# A helical minibinder for a bacterial GDP-mannose pyrophosphatase

## The starting design

The starting design is a 64-residue minibinder that lays its second helix across strands and an adjoining loop of a bacterial GDP-mannose pyrophosphatase. All structures and binding effects described here are computed by a predictive model, and none is measured.

Target sequence: MAKFDTIKQEIIHENPYWIYRKDEYLMPNDEIGNYFFVETPGSVFVIPQLDDGRFILVRQFRYLNGRFSIEFPGGGVKSENSIEDNAKKELKEEAGLIAGSFKKIGEFNPLNGVTNEICHVFFAQELRFEENSPDAGEEFSILTFNEIEIDSLIKSGELWDGMTLAAWSLYKLCIKGV

Starting binder sequence: MEEILEEIRNMSRQDLQIYAINAKRELNATGDEKEKEEIIKVAERAADEGYLPIELLDFILRKR

The two are predicted to dock like this:
Amino acid sequence: MAKFDTIKQEIIHENPYWIYRKDEYLMPNDEIGNYFFVETPGSVFVIPQLDDGRFILVRQFRYLNGRFSIEFPGGGVKSENSIEDNAKKELKEEAGLIAGSFKKIGEFNPLNGVTNEICHVFFAQELRFEENSPDAGEEFSILTFNEIEIDSLIKSGELWDGMTLAAWSLYKLCIKGV
Amino acid sequence: MEEILEEIRNMSRQDLQIYAINAKRELNATGDEKEKEEIIKVAERAADEGYLPIELLDFILRKR
Repeated sequence: MAKFDTIKQEIIHENPYWIYRKDEYLMPNDEIGNYFFVETPGSVFVIPQLDDGRFILVRQFRYLNGRFSIEFPGGGVKSENSIEDNAKKELKEEAGLIAGSFKKIGEFNPLNGVTNEICHVFFAQELRFEENSPDAGEEFSILTFNEIEIDSLIKSGELWDGMTLAAWSLYKLCIKGV
Repeated sequence: MEEILEEIRNMSRQDLQIYAINAKRELNATGDEKEKEEIIKVAERAADEGYLPIELLDFILRKR
């Protein structure tokens, strides 16, 4: 049995969004450890860029911290769809847009000590307005910023969402770093 | 009123599309009847002046 192998799994709580779980696992010192964590099916984030170089972000109220947040569009993965289809759906629902170009650029875990969640990050271009669909994103305002403005929002702390910070880091290194 | 109409007049096509989405969202989300009336009034005036394409006005006013 290799180090960090899972020995036993227990579901403590389950809801439509995540599972709260306890695992027993083999620690590096060959003792049995316990790990309590949140299991999710994953998440998606989309970095939508307009033809003029500006980015689309959304503004929403975050219940848990009682604050408005400026974020790239995204959400939890739903098991019926591919990861890419989930990302396209979130772009459409939150920003009202469809992309002609859609590319996965990386992934990250938003909170390694607490969850196994993997967020898949997509870069989207050739954006167009979708006129025929009901808009499910009523609580989201759509904002546009160029790259310098996004950097300034991060520097000032107005952009404070860690998942958006991570996605932006991937954009800057994976797209701009060519 | 005239300030917001001037802003709309100066919008690119992409910015008009974004405006329309935001206007529709606020119209559907607000419980304030005065705010609803103002959103509709601004969008209708912008379309009457030729600043807002009629298809975007129709989008804003269309119920879900």

Along binder helix 2, Q14 rests on target L50, D15 forms a salt bridge with R54, and Q17 lies against F129. Binder I18 and I21 both meet target I142, with I21 also reaching G96 and F129. Binder N22 touches I142 and hydrogen-bonds to its backbone, while R25 bonds to the target backbone at E93, E94, G137 and F140.

From helix 4, L56 and F59 lean on target F129. In the binder's tail, R62 bonds to the backbone of target E131, and R64 pairs with E138.

## Helix 2 and the target's strands

The variant Q17I/N22L/A29Y is predicted to bind far more weakly than the starting design, and it cannot be placed reliably on the target. Leucine cannot make the side-chain hydrogen bond from N22 to target I142. That loss may contribute, although the substitutions beside target F129 and E138 could also be responsible.

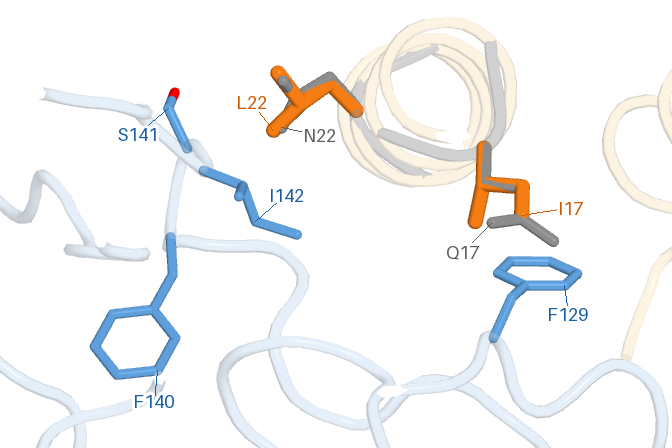
N22L and Q17I, laid onto the earlier pose near target F129, F140, S141 and I142, with old side chains gray, new ones orange and target residues blue. These views use one predicted model apiece and draw its polar contacts as dashes; the text follows the consensus of the predictions, so the two can differ.

Q14I/I21G scores far below the starting design, with no dependable binding position. Glycine removes the side chain that spans target G96, F129 and I142, and it tends to loosen helices. This seems a likelier cause than isoleucine beside target L50, but the two are not separated.

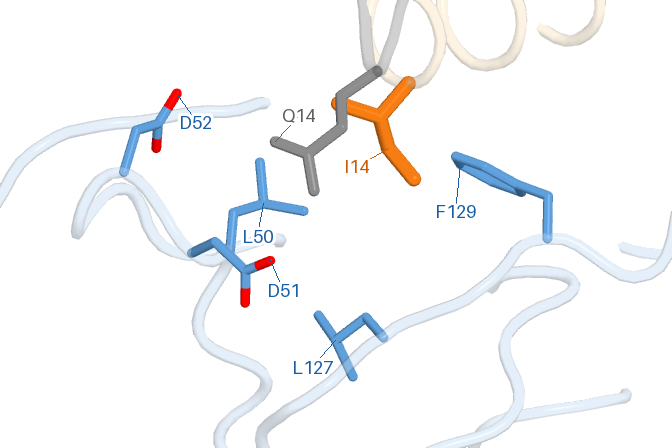
Q14I beside target L50, D52, L127 and F129.

I18L/N22G is predicted to impair binding severely, and the docking becomes uncertain. Both original residues touch target I142. Leucine changes the shape of one contact and glycine removes the other, hydrogen bond included, so the helix plausibly loses its fit to this strand.

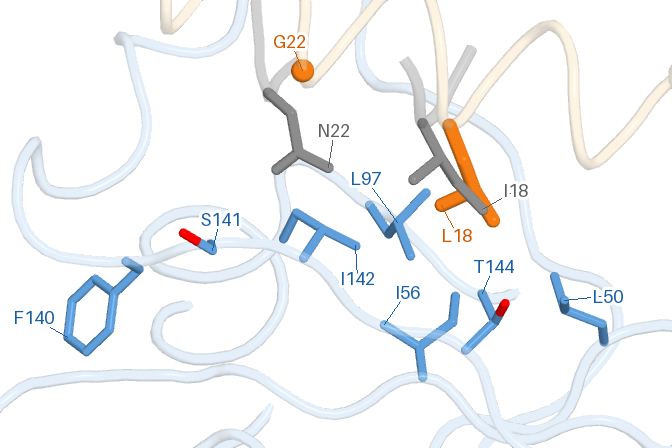
I18L and N22G near target L50, I56, I142 and T144.

With I21N/R64T, predicted binding is much weaker and no clear arrangement emerges. Asparagine brings a polar amide to the hydrophobic target pair F129 and I142, while threonine cannot replace the salt bridge to target E138. Either change could be costly.

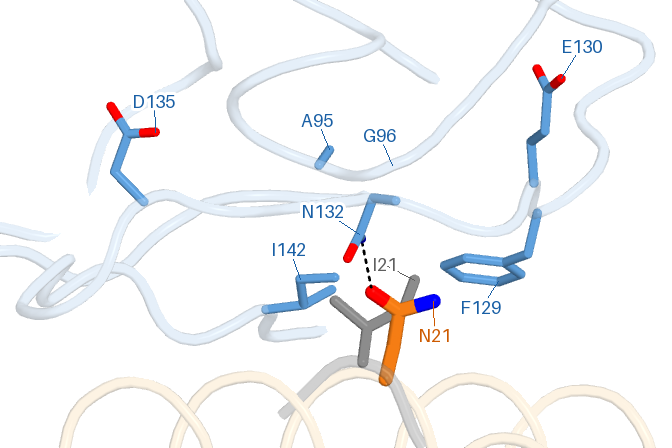
I21N among target G96, F129, N132 and I142.

## The binder's tail and helical face

N28D/R64Y scores below the starting design. Binder N28 only grazes target E138, and D28 instead grazes G137. Y64 gives up the salt bridge to E138 without finding a lasting partner. Adding a negative charge and removing a positive one probably suits this acidic target loop poorly.

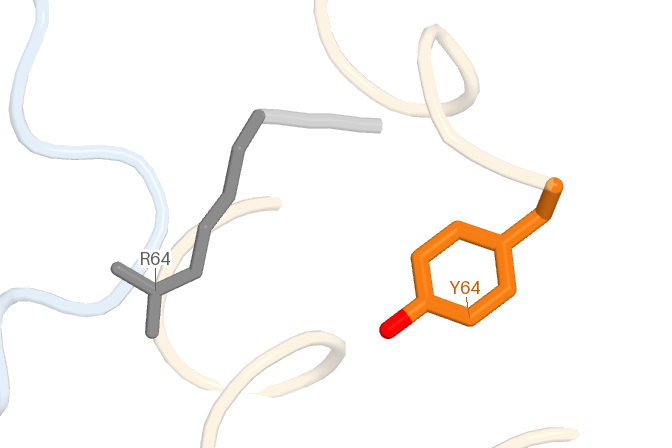
R64Y, with the old binder laid onto the new pose and no target residue near enough to draw.

D15K/I18M is predicted to be strongly deleterious, leaving the binder without a reliable placement. Lysine puts a positive charge where D15 pairs with target R54, which suggests repulsion. Methionine, more flexible than isoleucine, may also fit less well against target I142.

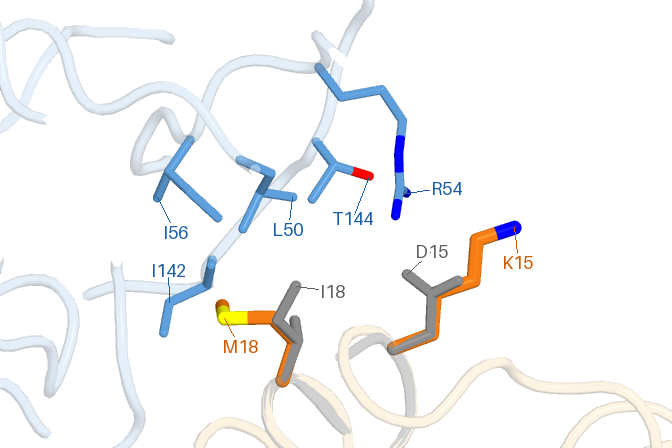
I18M and D15K, laid onto the earlier pose near target L50, R54, I56 and I142.

N22W/L56W is predicted to diminish binding greatly, and the complex is poorly defined. The original residues lie against target I142 and F129, respectively. Two bulky rings may crowd these sites, and position 22 also loses the amide that bonds to the target backbone.

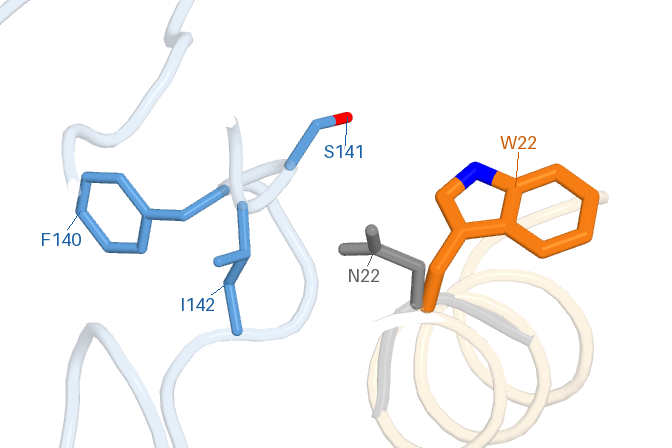
N22W, laid onto the earlier pose beside target F140, S141 and I142.

I18F/F59Y/R64I scores far below the starting design, which remains the current lead. The variant enlarges the residue on target I142, adds a hydroxyl near F129 and E131, and removes the charge paired with E138. Without a trustworthy structure, the cost cannot be assigned among them.

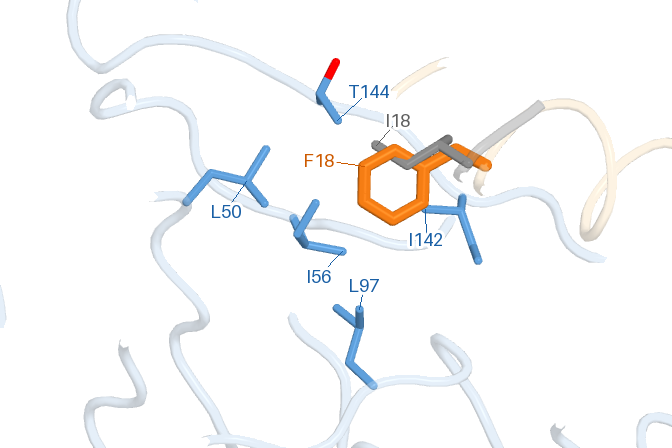
I18F near target L50, I56, L97 and I142.

## The target's acidic loop and its neighbours

K24R/N28R/F59S is predicted to bind more tightly and becomes the current lead. Whereas K24 has no stable partner, R24 forms a salt bridge with target D135. R28 replaces a glancing contact with salt bridges to both D135 and E138. S59 gives up the aromatic packing on target F129 and only brushes E131 and N132. The new charge pairs probably outweigh that loss, and all three substitutions are carried forward.

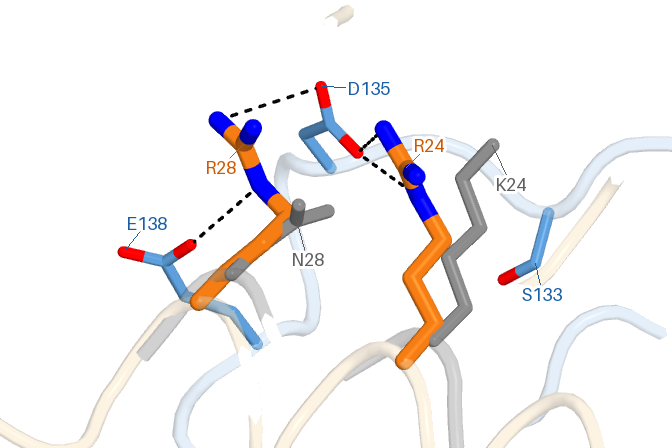
N28R and K24R beside target S133, D135 and E138.

S59Q/R62A is predicted to be roughly neutral, so the current lead stands. Like serine, Q59 only skims target E131. A62 loses the hydrogen bond and packing that R62 makes with target N132 in the current lead, which suggests that these contacts add little.

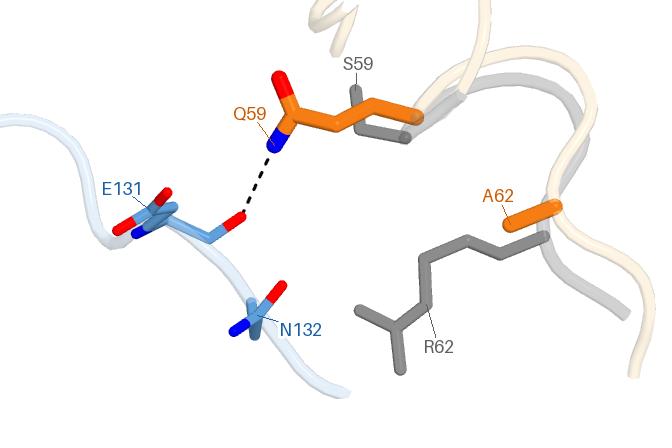
R62A and S59Q near target E131 and N132.

For I18E/R62S, binding is predicted to be far weaker, and the binder's position is unresolved. In the current lead, I18 covers target F129 and I142, an unfavorable setting for a carboxylate. Since the preceding variant tolerates losing R62, the glutamate is the likelier cause.

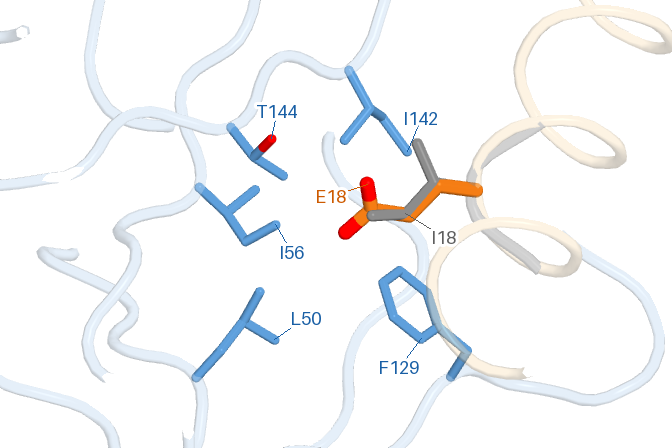
I18E, laid onto the earlier pose near target L50, I56, F129 and I142.

Q17M/R62M scores far below the current lead. M17 still lies on target F129, as glutamine does, while M62 loses the contacts with N132. A similar loss is tolerated in S59Q/R62A, so the contacts do not explain so large a drop.

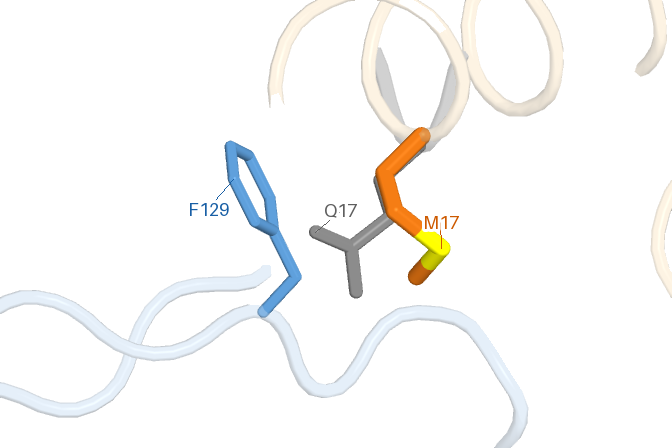
Q17M beside target F129.

N22Q/R24L is predicted to impair binding greatly and gives no credible docking. Glutamine keeps the amide, but its extra length may spoil the hydrogen bond to the backbone of target I142. Leucine cannot preserve the salt bridge from R24 to target D135, which may add to the cost.

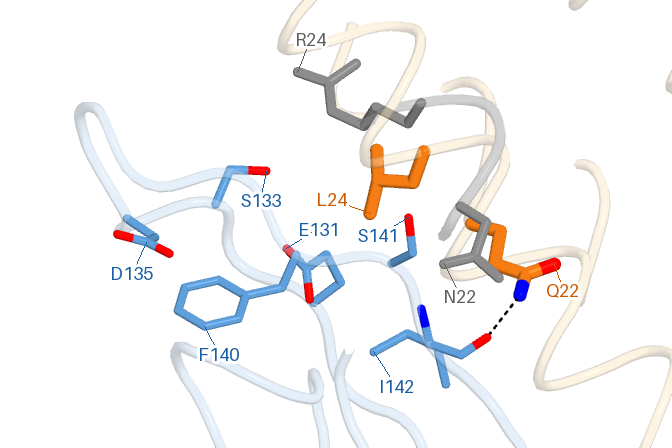
N22Q and R24L near target S133, D135, F140 and I142.

Q17V/R25A is predicted to bind more weakly than the current lead. V17 keeps the contact with target F129, but A25 merely rests on G137, without any of the arginine's hydrogen bonds to the target backbone. The binder shifts, and both R24 and R28 lose their salt bridges to target D135. R25 therefore appears to help position the helix, although valine may share in the effect.

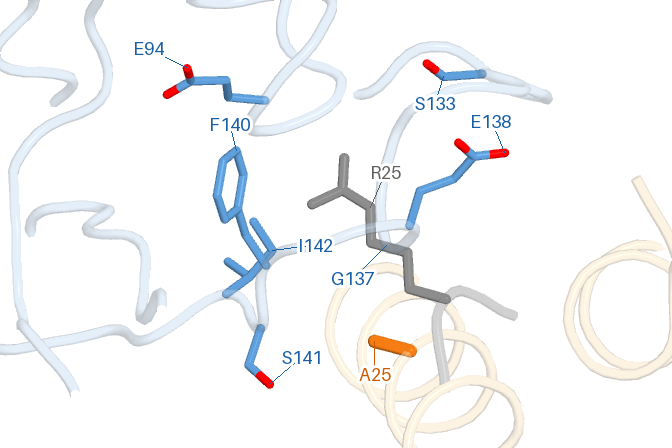
R25A among target E94, G137, E138 and F140.

D15P/R28K is predicted to diminish binding sharply, and its orientation on the target is uncertain. Proline removes the charge paired with target R54 and may distort the helix. Lysine stays positive, but may bridge target D135 and E138 less readily than the broad guanidinium group of arginine.

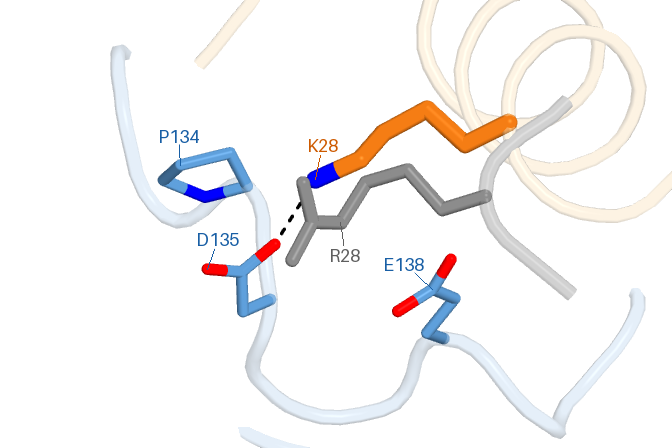
R28K beside target P134, D135 and E138.

## The two ends of helix 2

Q14A/Q17N scores above the current lead, and both substitutions are retained. In the previous lead, Q14 only brushes target L50, D52, R54 and F129, whereas A14 sits directly against L50. N17 preserves the contact with F129. Shorter side chains may let this end of the helix seat more closely, though neither substitution is tested alone.

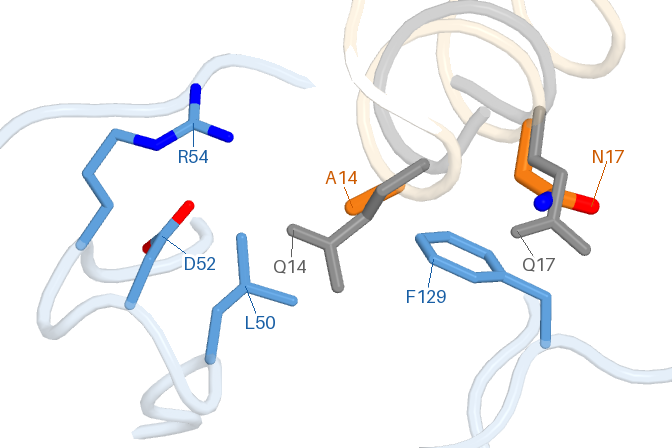
Q14A and Q17N near target L50, D52, R54 and F129.

A29R/R62K is predicted to improve binding and is carried forward. Where A29 has no lasting contact, R29 lies along target E138 and hydrogen-bonds to its backbone and to S141. K62 only grazes target N132, giving up R62's backbone bonds to N132 and S133 and its salt bridge to D135. Elsewhere, binder R64 regains its salt bridge with E138, and R28 stops packing against D135 while keeping the charge pair. The gains around E138 plausibly outweigh the losses.

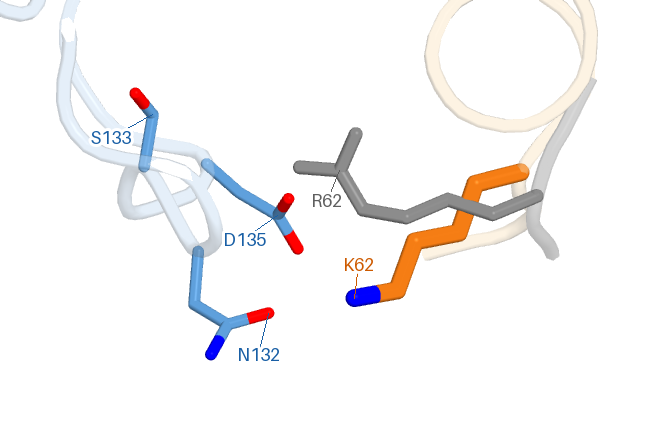
R62K near target N132, S133 and D135.

## The resulting design

The best design overall carries Q14A/Q17N/K24R/N28R/A29R/F59S/R62K. It is predicted to bind far more tightly than the starting design, and its interface is modelled with confidence.

Final binder sequence: MEEILEEIRNMSRADLNIYAINARRELRRTGDEKEKEEIIKVAERAADEGYLPIELLDSILKKR

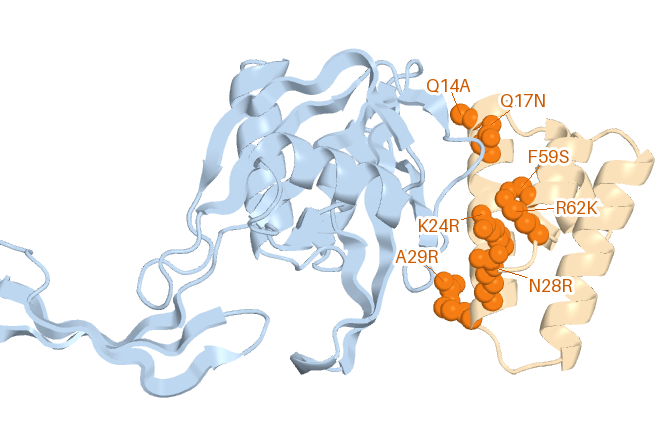
The whole final complex, with the target pale blue, the binder pale orange and side chains that differ from the start as orange spheres.

## What the target asks of a binder

Because every variant combines substitutions, the preferences of single positions remain inferences. The predictions favor an interface carried by helix 2, with isoleucines at binder positions 18 and 21 covering target F129 and I142. Beside them, N22 and R25 supply hydrogen bonds to the target backbone. At one end of the helix, the compact A14 and N17 meet target L50 and F129, and the acidic D15 pairs with R54.

At the other end, the predictions favor arginines facing the acidic loop: R28 for target D135 and E138, R29 for E138 and S141, and R64 from the tail for E138. Binder positions 24, 59 and 62 are not among the main contacts of the final complex.

The changes to avoid are those that accompany weaker predicted binding: reshaping I18 or I21 or making them polar, replacing N22 even with glutamine, shortening R25, removing the negative charge at position 15, and placing an acidic side chain opposite the target's acidic loop.